# Side-chain swaps in an antibody Fv against a Flavobacterium DUF4397 domain-containing protein

Target sequence: MKQNLLTIFAVLLLGGNAVSQTARVQVIHNAADAAASVVDVYLNGEILINDFAFRTASSFVNAPAGTPITIVVAPGNSTSATEGIYTLTTTLTANETYVIVASGIVSTSGYSPNQAFQLYPYA

Starting Fv, numbered sequentially along each chain: VH: EVKLEESGAELVRPGASVTLSCAASGYDFTDHYIHWVKQPPVGGLEWIGTLYPGNGVTAYNQNFKGRATLTADKSSSTAYMELRSLTSEDSAVYYCTRSPGLGYNPKTARIENYWGQGTSVTVSS VL: DIQMTQSPSSLSASLGGKVTITCQSSQDIKKYLGWYQHKPGKGPRLLIHYASTLQPDIPSRFSGSGSGRDYSFSISNLEPEDTATYYCLQRYSKIRTFGAGTKLELK

A model of the two together, with the target as the first chain:
């Protein structure tokens, strides 16, 4: 299957080389802080997950590989990525599968341990 | 050849619901957004909502939250919009359109360059 | 939702002339703005995306510019087939919004 995707992308070189490299991505919400119980997740400014509840996981989707991408976590009911509370900029390896785990605390008090909210990509 | 083929015209009573369909072909249905747009007989275009068939994500214009439901059937590559509690103000042509999905370059990923032919909905008492 | 204020609401212009349509957003939309042509009986047609990038097969007499909250769209060397309603659309928010539209007629 990977060779077929590479062949298709090579045929399309004239029109869109950057789009031909992808990785698969799943996001898991494992951040227990009540202030982050429902979040919105954006990939490159587009909605990836809307109203993402604690202890849930997204389906796998294609994401760009080989170029930097920006993943933003925002409060639930956000209207755009500019309302983000956390930003991850990373470059994914083509044809890899990633699980990105949201974990940690956004609140300034009331939690121990209080490790800060982050996205943790695992290849 | 990318095609979005919408369902046929609907005549419905006030207070009823309608479900419109948008059958997609010629591309990977799960790797593109589907959007729904209203064209009333008077006035301009209005964006209703967005669906990503790859993961089921939806987002709705506030004017349609609670009344519109966007779904997709991956096996038939068909997107659906259910619109509930219809009034005469819902009489319009409804379009589906697609934009590139999450695997595409962000500066060009938001192009709605393919549109269905539109479905006419008439709400009359 | 992000409001888009489009003006004018209608225009009448001569063949071979030039028109300019503007859109102002209620907040910075980072050039995530497209321009559409809509003719009766057809679906809308995207002309320009990312404020200024022409779609393939769209003549260079169509142009767009702008940034932040202020955007412009122009048609030069007007032809009869340019009679249509034109819309801006912001794609910055997950909830996209159109301007109210500009009806262009040629004399």

Every structure and binding outcome here was computed rather than measured.

## Step 1: heavy-chain Y33F and L102F

After heavy-chain Y33F and L102F, the binder was predicted to hold the target more tightly than the starting design did. In CDR-H1, Phe33 still lay against target Glu46 but lacked the hydroxyl that had hydrogen-bonded to the Ile47 backbone. In CDR-H3, Phe102 kept leucine's contacts with target Leu43, Leu48 and Val61 and added Glu46 and Ile47, while neighbouring Gly103 lost a backbone hydrogen bond to target Asn62.

Broader nonpolar contact may have outweighed the lost bonds, though neither swap could be credited alone. Both were carried forward.

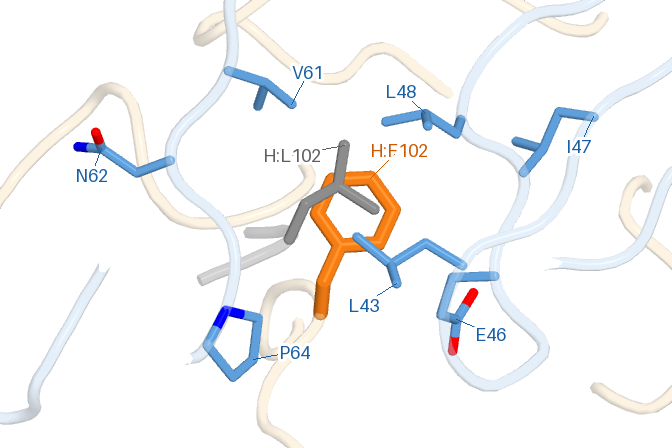
Heavy-chain L102F beside target Leu43, Glu46, Ile47, Leu48 and Val61, with the old side chain gray, the new one orange and target residues blue. Throughout, dashed lines are the polar contacts of just the one model drawn; the description keeps to bonds found in a majority of the models.

## Step 2: heavy-chain F33I and A59T

The variant with heavy-chain F33I and A59T was computed to bind less well than the best design so far, and was dropped. Ile33 still met target Glu46, and Thr59 in CDR-H2 only brushed Ile47 and Asn50. Elsewhere, heavy-chain Val57 lost target Ile49, and Phe102 traded Ile47 for Pro64. The branched side chains may have nudged the loops, but the contacts gave no clear explanation.

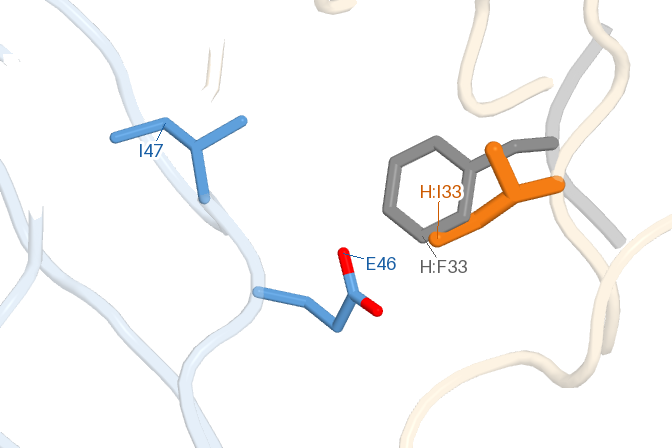
Heavy-chain F33I beside target Glu46 and Ile47.

## Step 3: heavy-chain N55K and light-chain R96W

Heavy-chain N55K and light-chain R96W, placed in the best design so far, shifted predicted binding sharply for the worse and were discarded. The complex could not be modelled reliably. Asn55 in CDR-H2 had hydrogen-bonded to the target Leu48 backbone and rested on Val61, while Arg96 in CDR-L3 had grazed Glu46. Either a long, charged lysine or a bulky tryptophan could have spoiled the fit.

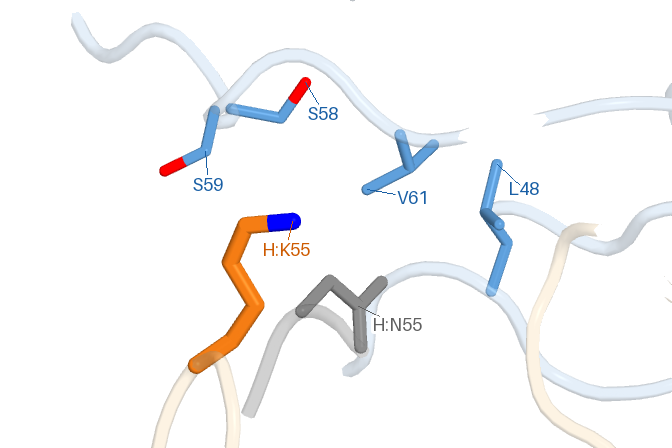
Heavy-chain N55K beside target Leu48, Ser58, Ser59 and Val61.

## Step 4: heavy-chain F102D and light-chain R96V

Next came heavy-chain F102D with light-chain R96V. The pair badly hurt predicted binding, gave no trustworthy pose and was rejected. Aspartate put a negative charge where Phe102 had faced the target's hydrophobic Leu43, Ile47, Leu48 and Val61, close to acidic Glu46. Valine also removed a positive charge near that glutamate. Both were plausible penalties, and this step could not separate them.

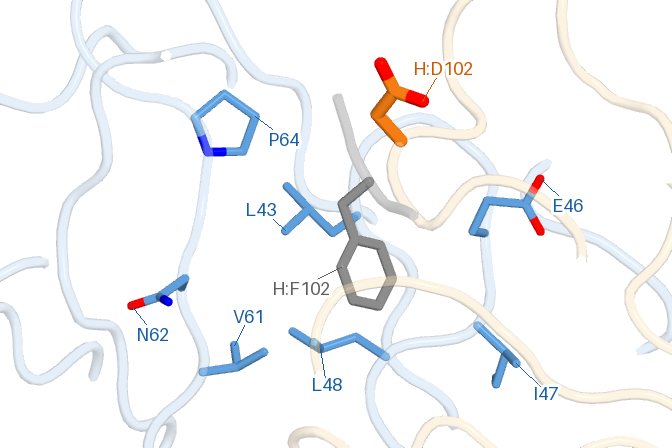
Heavy-chain F102D, laid onto the earlier design's pose, beside target Leu43, Glu46, Ile47, Leu48 and Val61.

## Step 5: heavy-chain F102M

After heavy-chain F102M, the modelled binder held the target more loosely than the best design so far, so Phe102 stayed. Methionine kept target Leu43 and Leu48 but gave up Glu46, Ile47 and Val61. Although hydrophobic, it is slender and flexible, and it may have covered too little of this patch to repay the cost of being held still.

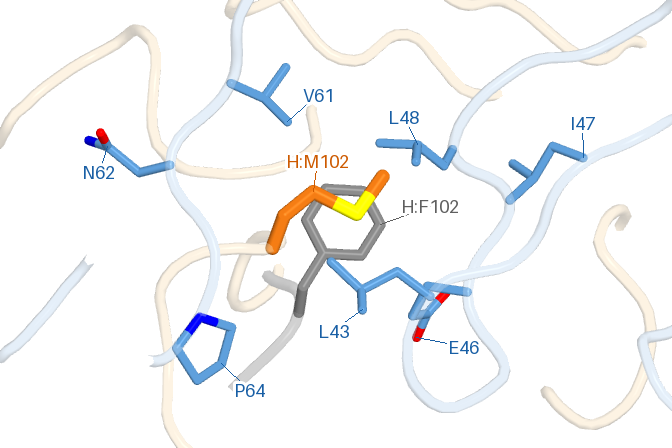
Heavy-chain F102M beside target Leu43, Glu46, Ile47, Leu48 and Val61.

## Step 6: heavy-chain V57S

The computed verdict on heavy-chain V57S was strongly detrimental, and valine was retained. Val57 in CDR-H2 had nestled against target Leu48, Ile49 and Asn50, whereas the serine variant yielded no dependable pose. With only one swap made, the loss could be assigned to this position. Small, polar serine probably could not replace the nonpolar surface of valine's methyl groups.

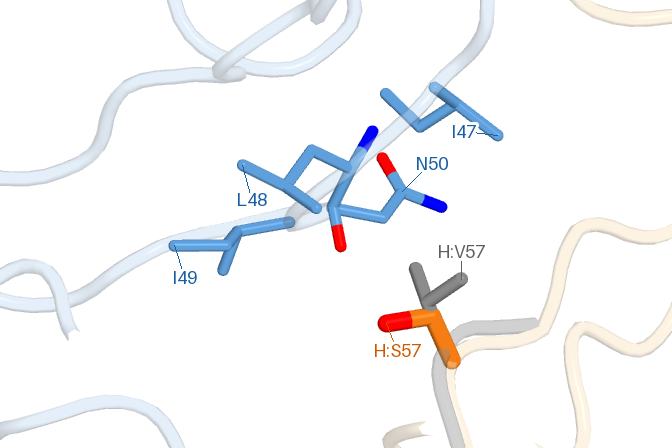
Heavy-chain V57S, laid onto the earlier design's pose, beside target Ile47, Leu48, Ile49 and Asn50.

## Step 7: heavy-chain V57A and F102L

Heavy-chain V57A and F102L together shifted predicted binding far downward and were not kept. Ala57 lost target Ile49 and only skimmed Leu48 and Asn50. Leu102 held just Leu43 and Leu48, although Gly103 regained its backbone bond to target Asn62. Both swaps reduced packing, so the blame was uncertain. Taken with step 6, the result suggested that position 57 needed bulk as well as nonpolar character.

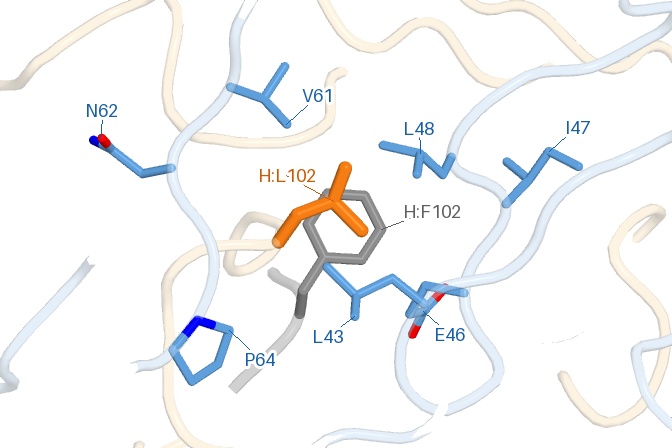
Heavy-chain F102L beside target Leu43, Glu46, Ile47, Leu48 and Val61.

## Step 8: light-chain S93G

Now consider light-chain S93G. It helped predicted binding and joined the best design so far. Ser93 in CDR-L3 had hydrogen-bonded to the target Thr79 backbone, while glycine made only glancing contact with Thr79 and Ser80.

The gains appeared nearby. Light-chain Gln27 formed a hydrogen bond to target Ser80, and Lys94 gained packing against Tyr42 and Asn50. Glycine's small size and backbone freedom may have let the loop seat its neighbours better.

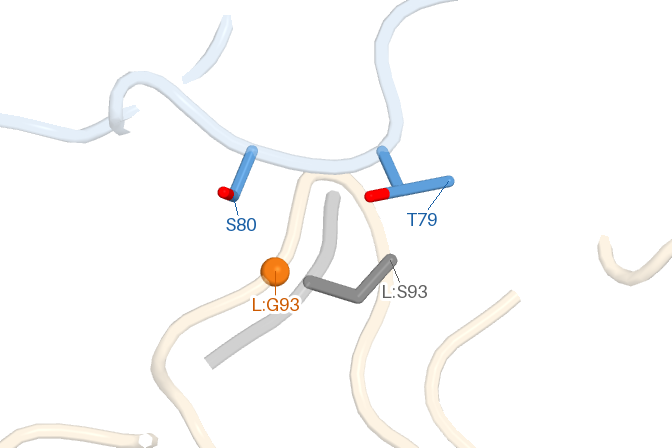
Light-chain S93G beside target Thr79 and Ser80.

## Step 9: heavy-chain D31E and F33Y

After heavy-chain D31E and F33Y, the predicted grip was looser than that of the best design so far, and both swaps were set aside. Glu31 in CDR-H1 kept aspartate's hydrogen bond to target Asn62 and added packing there, while Tyr33 restored the bond to the Ile47 backbone. Yet light-chain Gln27 lost its bond to target Ser80. The local gains did not explain the outcome, a reminder that extra contacts need not add up to a better interface.

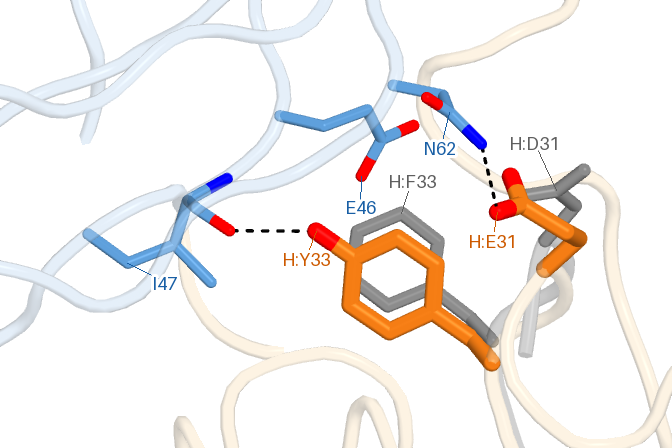
Heavy-chain F33Y and D31E beside target Glu46, Ile47 and Asn62.

## Step 10: light-chain K94I and R96H

The calculation judged light-chain K94I with R96H severely detrimental. No reliable pose emerged, and the variant was dropped. Lys94 in CDR-L3 had formed a salt bridge with target Asp40, hydrogen-bonded to Asn50 and the Ser78 backbone, and lain along Tyr42 and Ile47. Arg96 had formed a salt bridge with Glu46. Isoleucine is uncharged and histidine usually is too, so the pair probably left both target acids without partners.

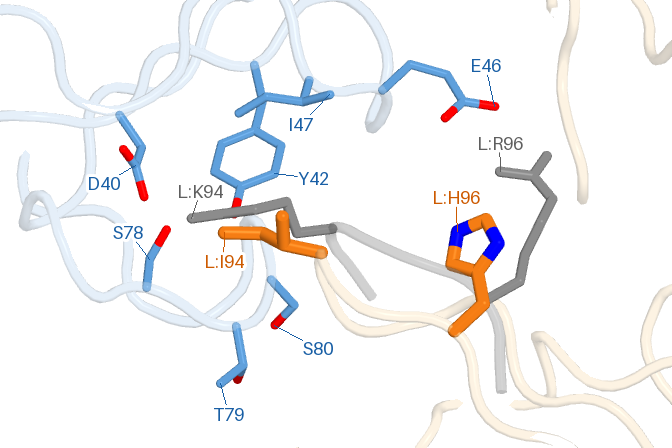
Light-chain K94I and R96H, laid onto the earlier design's pose, beside target Asp40, Tyr42, Glu46, Ile47 and Ser78.

## Step 11: heavy-chain F33H and light-chain G93S

Introducing heavy-chain F33H and light-chain G93S shifted predicted binding very unfavorably, left the pose uncertain and was not pursued. Histidine put a smaller, more polar ring where Phe33 had rested on target Glu46. Serine, beside target Thr79 and Ser80, undid the gain of step 8. Because Ser93 had been compatible with a well-defined complex earlier, histidine probably contributed, though it was never tried alone.

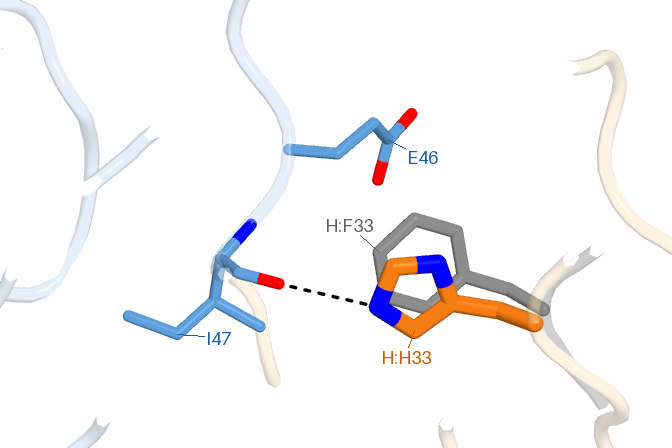
Heavy-chain F33H beside target Glu46 and Ile47.

## Step 12: heavy-chain F102L and light-chain K94F

Take heavy-chain F102L with light-chain K94F. This pair greatly hurt predicted binding, produced no credible pose and was discarded. Leucine offered less surface than Phe102 had spread over target Leu43, Glu46, Ile47 and Leu48, but the starting design had accommodated it. The likelier cause was Phe94, whose ring could neither pair with target Asp40 nor donate lysine's hydrogen bonds to Asn50 and Ser78.

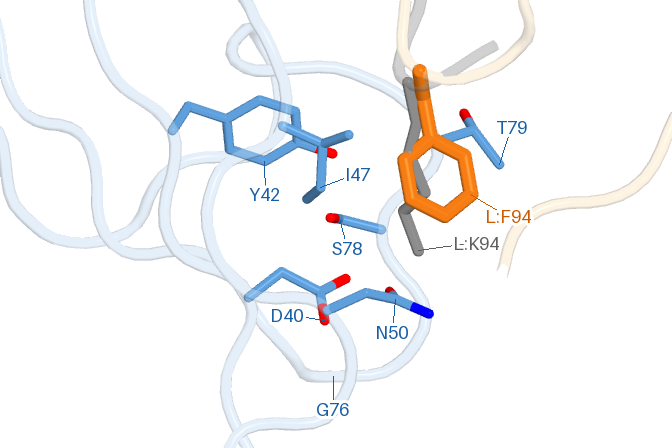
Light-chain K94F beside target Asp40, Tyr42, Ile47, Asn50, Ser78 and Thr79.

## Step 13: heavy-chain F102L and G103A

After heavy-chain F102L and G103A, the binder was expected to hold the target more tightly than the best design so far, and both swaps were carried forward. Leu102 kept target Leu43 and Leu48 but released Glu46 and Ile47. Gly103 had only grazed target Pro64, whereas Ala103 settled against Asn62.

Alanine adds a methyl group and restricts the backbone, which may have steadied CDR-H3 in a shape that suited leucine. The gain belonged to the pair, and it showed that a ring at 102 was not essential in the models.

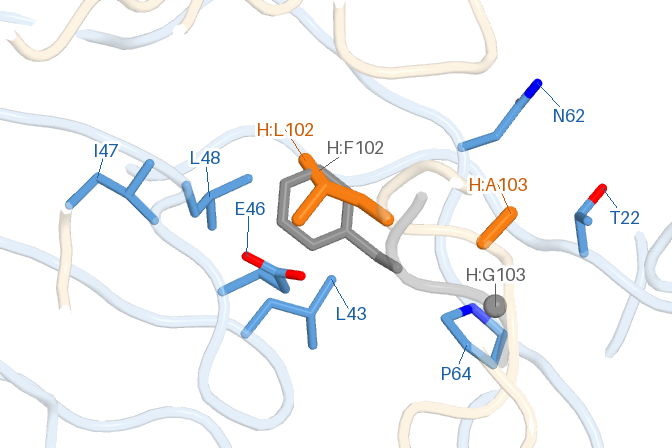
Heavy-chain F102L and G103A beside target Leu43, Glu46, Ile47, Leu48, Asn62 and Pro64.

## Step 14: heavy-chain N55Q and light-chain K94S

The predicted verdict on heavy-chain N55Q with light-chain K94S was heavily detrimental, and neither was adopted. Gln55 preserved asparagine's contacts with the target Leu48 backbone and Val61. Ser94 kept Tyr42 and a backbone-to-backbone bond with Thr79, but lost the Asp40 salt bridge, the Ile47 packing and the bonds to Asn50 and Ser78. That pointed to the missing lysine as the probable cause, although the swap was not isolated.

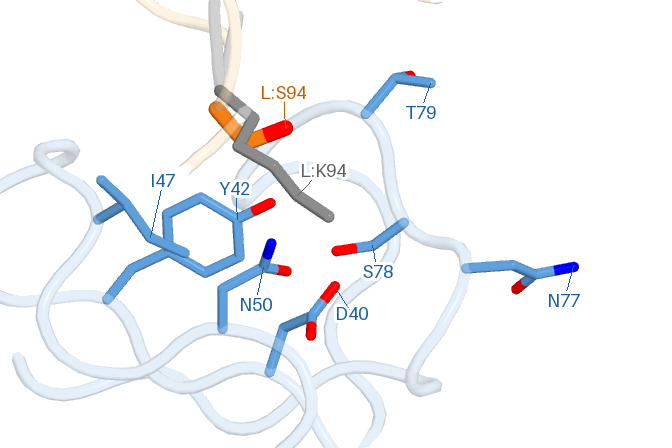
Light-chain K94S beside target Asp40, Tyr42, Ile47, Asn50, Ser78 and Thr79.

## What the target wants from a binder

The best design overall came from step 13. It differed from the start by heavy-chain Y33F and G103A and light-chain S93G, and was predicted to bind far better, with a confidently modelled interface.

Final sequence: VH: EVKLEESGAELVRPGASVTLSCAASGYDFTDHFIHWVKQPPVGGLEWIGTLYPGNGVTAYNQNFKGRATLTADKSSSTAYMELRSLTSEDSAVYYCTRSPGLAYNPKTARIENYWGQGTSVTVSS VL: DIQMTQSPSSLSASLGGKVTITCQSSQDIKKYLGWYQHKPGKGPRLLIHYASTLQPDIPSRFSGSGSGRDYSFSISNLEPEDTATYYCLQRYGKIRTFGAGTKLELK

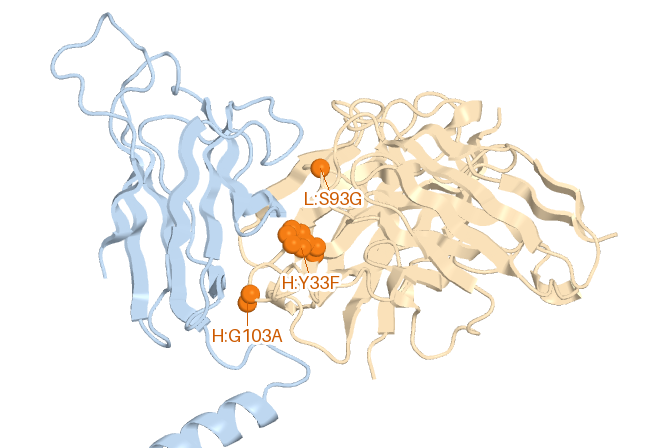
The final complex, with the target pale blue, the binder pale orange and side chains that differ from the start as orange spheres.

On the heavy chain, the predictions favored nonpolar cover for the target's strand residues. That meant Val57 against Leu48 and Ile49, and either Phe102 or Leu102 paired with Ala103 against Leu43 and Leu48. They also favored Phe33 against Glu46 and retaining Asn55 for the Leu48 backbone, though neither position was varied alone.

On the light chain, they favored positive charges facing the target's acids, with Lys94 reaching Asp40 and Arg96 meeting Glu46. Every variant that replaced either fared far worse, always alongside a second swap. Between those neighbours and target Thr79 and Ser80, the models preferred glycine to serine at 93.

The predictions argued against shrinking heavy-chain Val57, placing methionine or an acid at heavy-chain 102, and removing the CDR-L3 charges. They also cautioned against keeping a hydrogen bond for its own sake, since the favored design gave up those made by the side chains of heavy-chain Tyr33 and light-chain Ser93.